User: A tyrosine stands out among the glycine-rich helices of this site on 6-carboxy-5,6,7,8-tetrahydropterin synthase from Planctomycetota. What suits a nanobody here?

Target: MYRITVHACFRAEHQLNISGTLEPMHEHDWQVDAAIGGKNLDENGLLFDFNRVKKMLDGAVGGFNDRKLEDCPIFRGKNASAENVAEYIYGTLKPQLPADLRLLYVEVQEAAGCKARYES

Starting nanobody: DVQLVESGGGLVQPGGSLRLSCAASGFTFSIGVEGWFRQAPGKEREFIGTIFVINGRTWYAVSEKGRFTISRDNSKNTLYLQMNSLRPEDTAVYYCARLVFVPDRGWVEYWGQGTLVTVSS

The two are predicted to dock like this:
């Protein structure tokens, strides 16, 4: 089983509501990794084209850049926690992959050492 | 041609139940999140809950847990909202929405026209 990983980033604010109490608004440089798995390499020894996956990931996060995440339609009425961000990016990428590849996980980092990972 | 059409609204007595439907057509992308929202007169549109199309995972506003259930029939491309134990404060126009990822445009929102639910004795 082979694995490739691609990376993207975006800059966005979020403000969590914890049990009715608003946390301070925080701006982060969000870091996102997506891991793709599969069993077969092509004739050039590649699992999948990194540029294609990178483009898919960049597209998935492009709507978040320079925004407050809770103002984005996909987070309306919800906290834009790192966990929820990871899950939404995962759901965006999975349908775009060929059937013989697996999206293993999406992992987001909102601050140094603070990561959340979604895997099905 | 993308279209979302709500149905099933109407007048219901307090304590009653109602099931709303949202039929979707014309979508060329399967990537999406579907949701239910409502807007009472003079108020802002309020989030009820969402369902992630790919895995069926649902998410509800905290205040709506236990009374409302979101489900989907993938063969009919139809979203449902089951509402139980209805109260007069549930009176609103109910909207379904679909958020679709479109390459080159990002996330695009599609909304239905709404269906009125009136809870009154």

Reply: Every structure and outcome here is computed rather than measured, with effects judged by comparing modelled interfaces. Numbering is sequential along each chain, and residues are the nanobody's unless marked as the target's. Each round alters the baseline, the best design so far.

User: Classify isoleucine in place of Phe52, in CDR2: affinity-enhancing, affinity-reducing or neutral?

Reply: Affinity-reducing, as predicted. A branched side chain replaces a ring, but neither design docks reliably, so contacts cannot explain it.

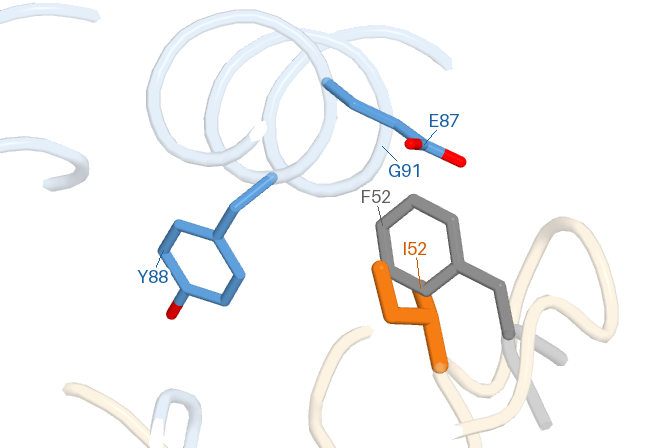
Isoleucine (orange) in place of Phe52 (gray), with target Glu87, Tyr88 and Gly91 (blue). Dashes in these pictures mark polar contacts in a single prediction; a bond that most other predictions lack is treated as absent in the text.

User: With leucine in place of Phe101, in CDR3, does the nanobody retain less affinity?

Reply: No, predicted affinity is about the same. Its placement remains uncertain, and the start stays the baseline.

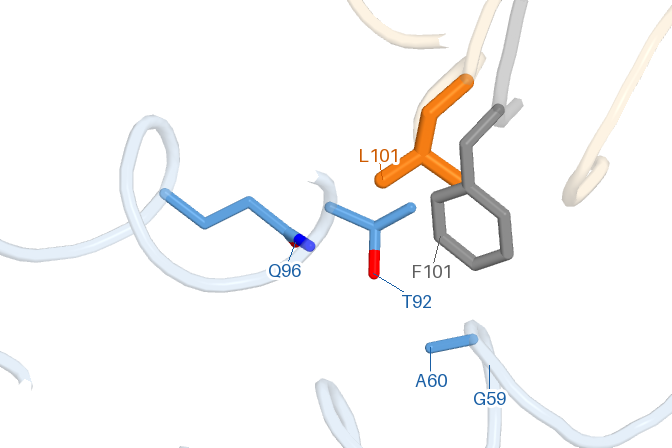
Leucine in place of Phe101, with target Gly59, Ala60 and Thr92.

User: How does phenylalanine in place of Leu99, in CDR3, rank?

Reply: Above the baseline in predicted binding, so it carries forward. The nanobody now docks convincingly, with the ring against target Pro73 and Ile74, plausibly covering a hydrophobic patch on that loop.

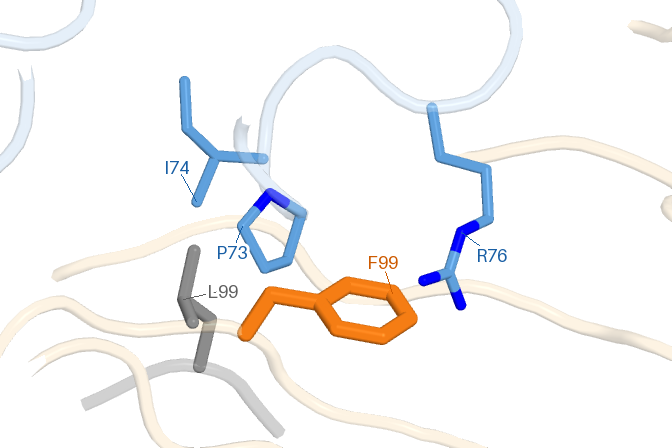
Phenylalanine in place of Leu99, with target Pro73, Ile74 and Arg76.

User: Rate tryptophan in place of Phe99 with aspartate in place of Glu109, both in CDR3.

Reply: Very harmful, by prediction. In the baseline, Phe99 covers target Pro73 and Ile74, while Glu109 touches that proline and forms a salt bridge with target Arg76. Reliable docking disappears, perhaps through the bulkier ring, the shorter acid or both.

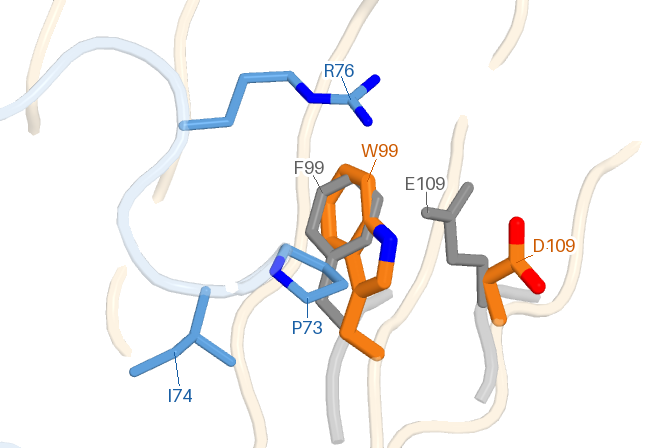
Tryptophan and aspartate in place of Phe99 and Glu109, with target Pro73, Ile74 and Arg76.

User: Does glutamate in place of Pro103, in CDR3, improve or worsen binding?

Reply: It worsens predicted binding, and placement becomes uncertain. Pro103 only grazes target Gly59, so its value may lie in stiffening CDR3.

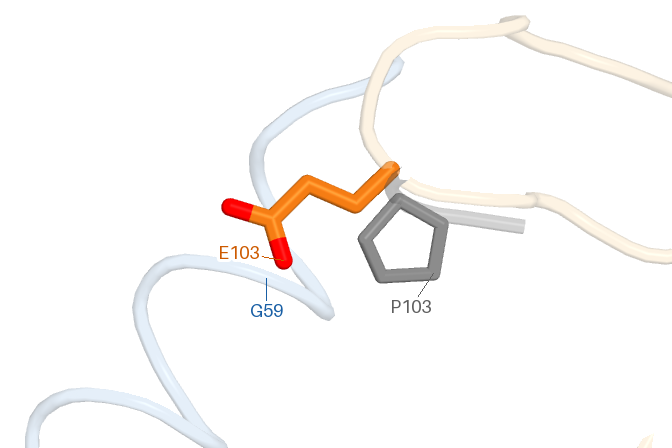
Glutamate in place of Pro103, overlaid on the baseline pose, with target Gly59.

User: Does methionine in place of Ile54, in CDR2, leave affinity intact?

Reply: Predicted affinity actually increases, and the change stays. Isoleucine meets target Gly91 and Lys94, whereas methionine keeps only the glycine, and Asn55 loses its hydrogen bond to target Tyr118. These losses leave the gain unexplained.

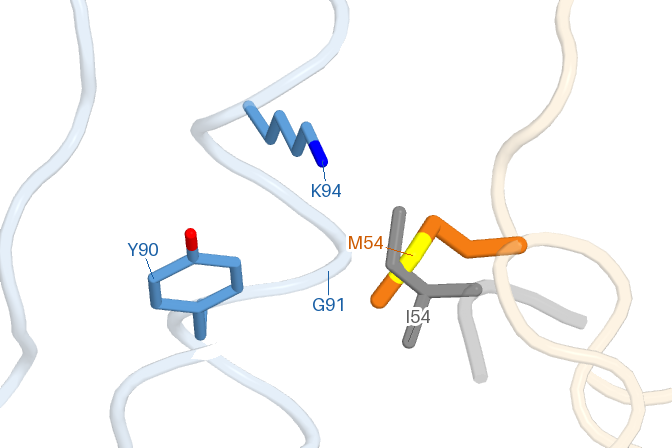
Methionine in place of Ile54, with target Tyr90, Gly91 and Lys94.

User: Classify threonine in place of Val33, in CDR1.

Reply: Affinity-reducing in the model. Both residues touch target Ile74, and Met54 even gains target Tyr90. Threonine's hydroxyl probably suits the nonpolar isoleucine less than valine's methyl does.

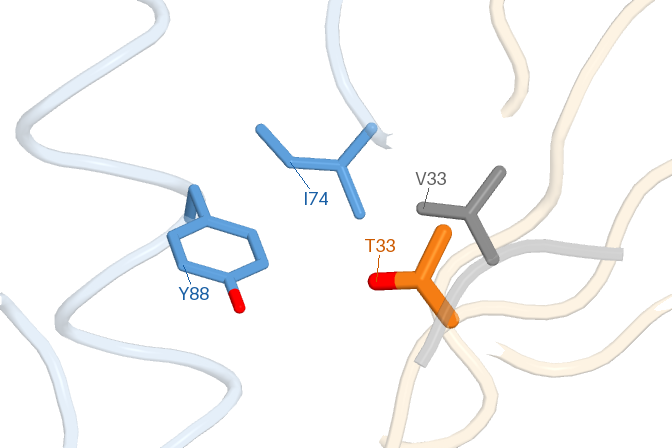
Threonine in place of Val33, with target Ile74 and Tyr88.

User: Is less affinity retained with tyrosine in place of Arg57, in CDR2?

Reply: Yes, far less is predicted. Arginine hydrogen-bonds to target Asn84 and lies against target Glu87, forming a salt bridge. Uncharged tyrosine cannot make that bridge, which may explain why no dependable complex emerges.

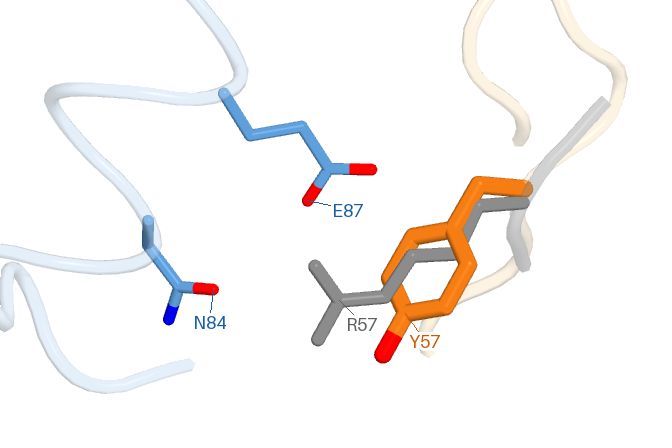
Tyrosine in place of Arg57, with target Asn84 and Glu87.

User: Where does tryptophan in place of Phe29, in CDR1, plus histidine in place of Pro103 rank?

Reply: Far below the baseline, by prediction, with docking unresolved. Phe29 has no consistent target partner and Pro103 merely brushes target Gly59, so contacts explain little. Either change might distort its loop.

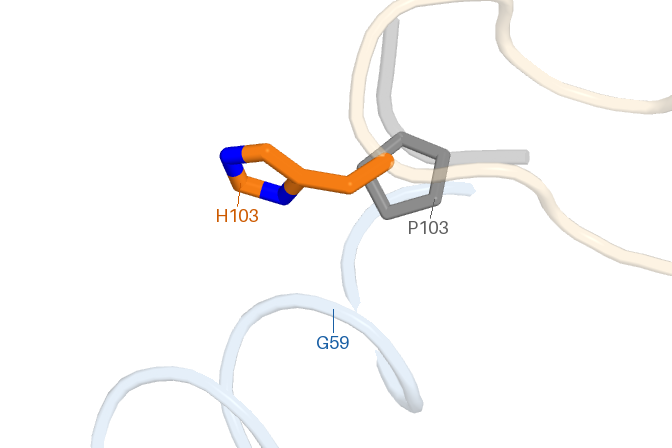
Histidine in place of Pro103, with target Gly59.

User: Rate arginine in place of Ile31, in CDR1, with phenylalanine in place of Trp107, in CDR3.

Reply: Very harmful in the model, which finds no reliable placement. Ile31 only skims target Gly91, Thr92 and Pro95. Trp107 nestles against target Gly63, Phe64, Cys72, Pro73 and Ile74, hydrogen-bonding to that glycine's backbone. Phenylalanine is smaller and lacks the donor, though the arginine may also hurt.

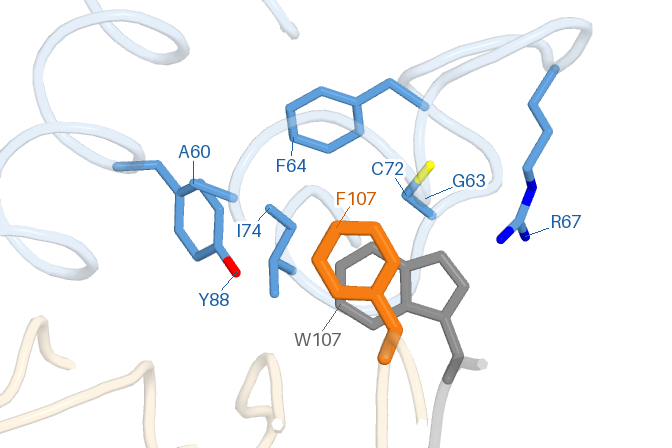
Phenylalanine in place of Trp107, with target Gly63, Phe64, Cys72 and Ile74.

User: Does leucine in place of Phe52, with tyrosine in place of Phe101, improve or worsen binding?

Reply: It greatly improves predicted binding, and both carry forward. Tyr101 keeps the ring's contact with target Gly62 and Gly63 and adds a hydrogen bond to the former's backbone, which glycine leaves accessible. Leu52 keeps target Glu87 but loses target Tyr88. Meanwhile Phe29 reaches target Pro95, Met54 reaches target Tyr90, and Asn55 regains its bond to target Tyr118. Neither change can take sole credit.

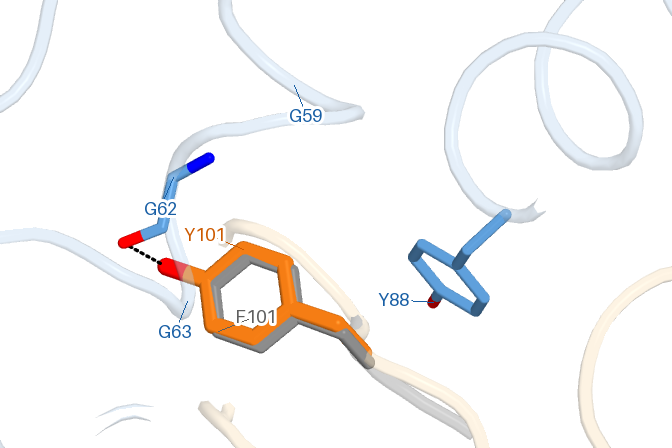
Tyrosine in place of Phe101, with target Gly62 and Gly63.

User: Is affinity intact with glycine in place of Arg57?

Reply: No, predicted affinity drops sharply, and docking becomes unreliable. Glycine has nothing to reach target Asn84 or Glu87 with. Since small and bulky replacements both fare badly, arginine's charge and reach probably matter.

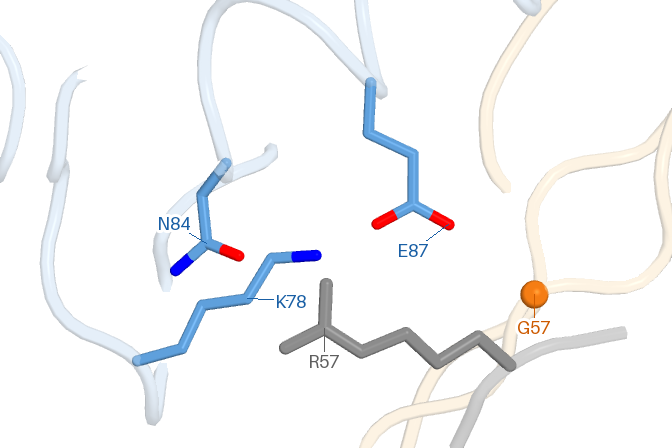
Glycine in place of Arg57, with target Lys78, Asn84 and Glu87.

User: Classify methionine in place of Glu34, in CDR1.

Reply: Affinity-enhancing, by prediction, so it joins the baseline. Neither residue consistently touches the target, suggesting an indirect effect. Ser30 gains target Pro95, Ile31 gains target Gln96 and Leu52 gains target Tyr88, while Phe29 leaves target Pro95 and Gln96.

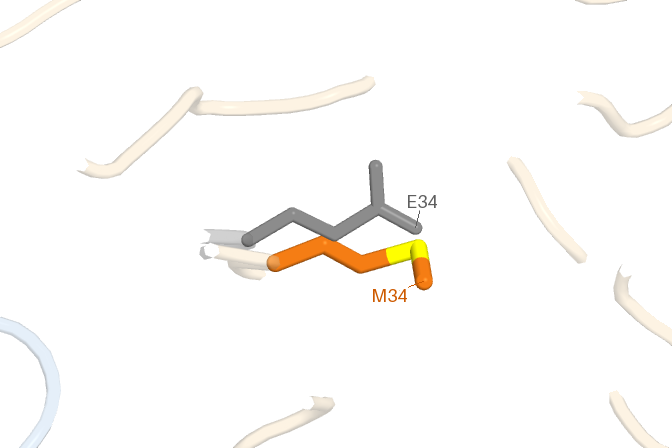
Methionine in place of Glu34, with no target residue close enough to show.

User: Is less affinity retained with tryptophan in place of Arg57 and phenylalanine in place of Trp107?

Reply: Yes, far less in the model, with no settled placement. The pair removes the groups that bond to target Asn84, Glu87 and Gly63, and their separate costs are unknown.

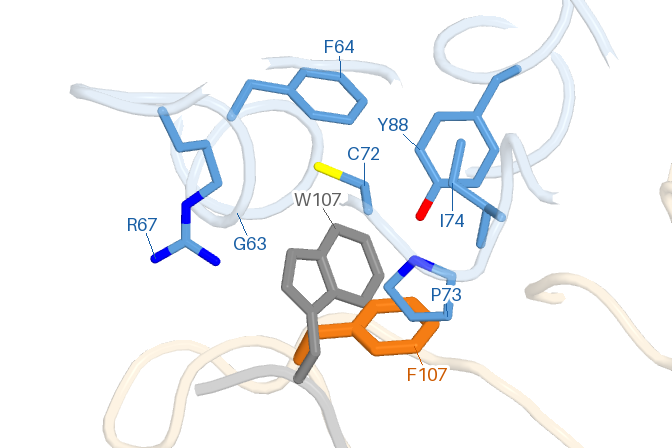
Phenylalanine in place of Trp107, overlaid on the baseline pose, with target Gly63, Phe64 and Pro73.

User: How does alanine in place of Ile31 with isoleucine in place of Phe99 rank?

Reply: Above the baseline in predicted binding, and both stay. Ala31 keeps target Pro95 but loses target Gln96. Ile99 keeps target Pro73 and trades target Arg76 for Ile74. Gly32 gains a backbone-to-backbone hydrogen bond with target Gly91, Thr28 meets target Pro95, and Met54 meets target Lys94. Smaller alanine may let CDR1 approach more closely, but either change could be responsible.

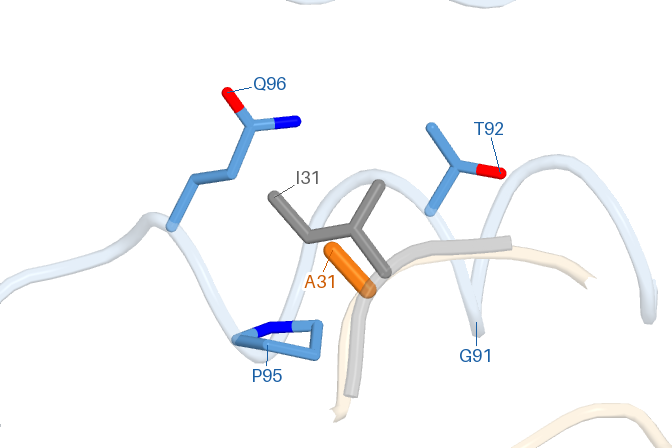
Alanine in place of Ile31, with target Gly91, Pro95 and Gln96.

User: Rate asparagine in place of both Ala31 and Gly32, in CDR1.

Reply: Harmful, the prediction suggests. Asn31 touches target Thr92 as well as Pro95, but Asn32 loses the backbone bond to target Gly91. Thr28 also leaves target Pro95, and Leu52 leaves target Tyr88. Position 32 may have little room for a side chain.

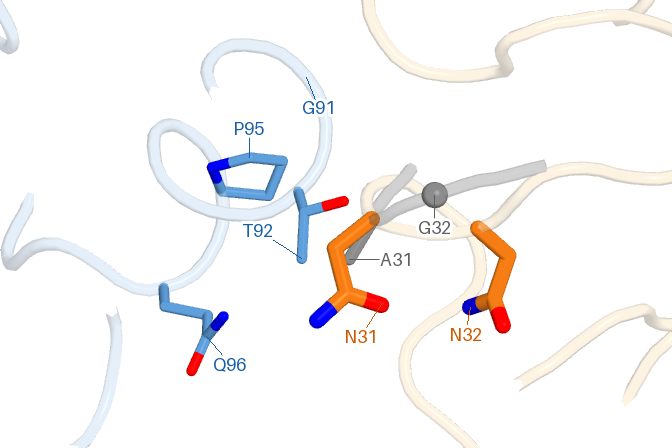
Asparagines in place of Ala31 and Gly32, with target Gly91, Thr92 and Pro95.

User: Does leucine in place of Gly32, with isoleucine in place of Val33, improve or worsen binding?

Reply: It greatly worsens predicted binding. Leu32 touches target Pro95 but forfeits the bond to target Gly91, and Ile33 keeps target Tyr88 while losing target Ile74. Thr28 and Ser30 leave target Pro95, and framework Phe37 leaves target Arg76. Added bulk plausibly pushes CDR1 outward.

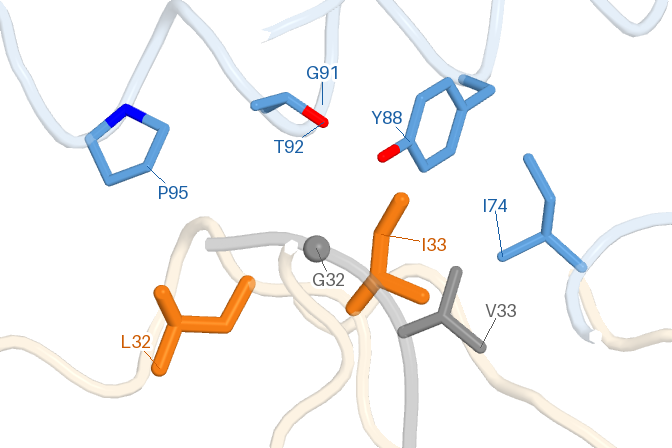
Leucine and isoleucine in place of Gly32 and Val33, with target Ile74, Tyr88, Gly91 and Pro95.

User: Which design ranks highest overall?

Reply: The one from the round introducing Ala31 and Ile99, which also carries Met34, Leu52, Met54 and Tyr101. It docks convincingly and is predicted to bind far better than the start.

Its sequence: DVQLVESGGGLVQPGGSLRLSCAASGFTFSAGVMGWFRQAPGKEREFIGTILVMNGRTWYAVSEKGRFTISRDNSKNTLYLQMNSLRPEDTAVYYCARIVYVPDRGWVEYWGQGTLVTVSS

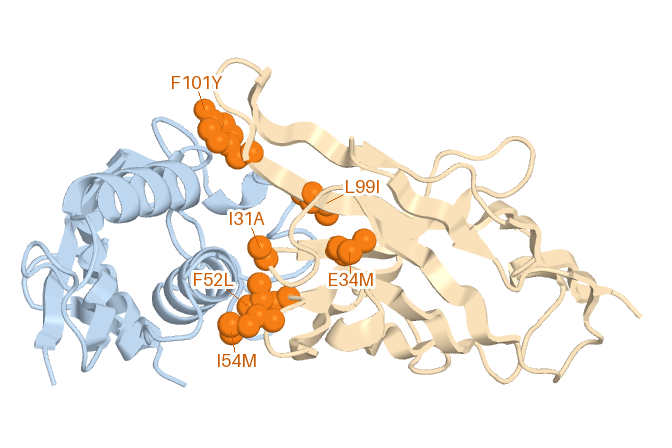
The final complex, with the target pale blue, the nanobody pale orange and changed side chains as orange spheres.

User: What does this target want from a binder?

Reply: The predictions favor arginine at 57, pairing with target Glu87 and Asn84, and nonpolar side chains around target Pro73 and Ile74: valine at 33 and isoleucine or phenylalanine at 99. Methionine is favored at 34 and 54, for less clear reasons.

With evidence only from paired changes, they also favor Glu109 opposite target Arg76, leucine at 52, a small residue at 31, and hydrogen bonds to the target's glycine backbones from Gly32, Tyr101 and Trp107. They argue against replacing Arg57 or Pro103, making position 33 polar and, less certainly, shrinking Trp107 or adding a side chain at 32.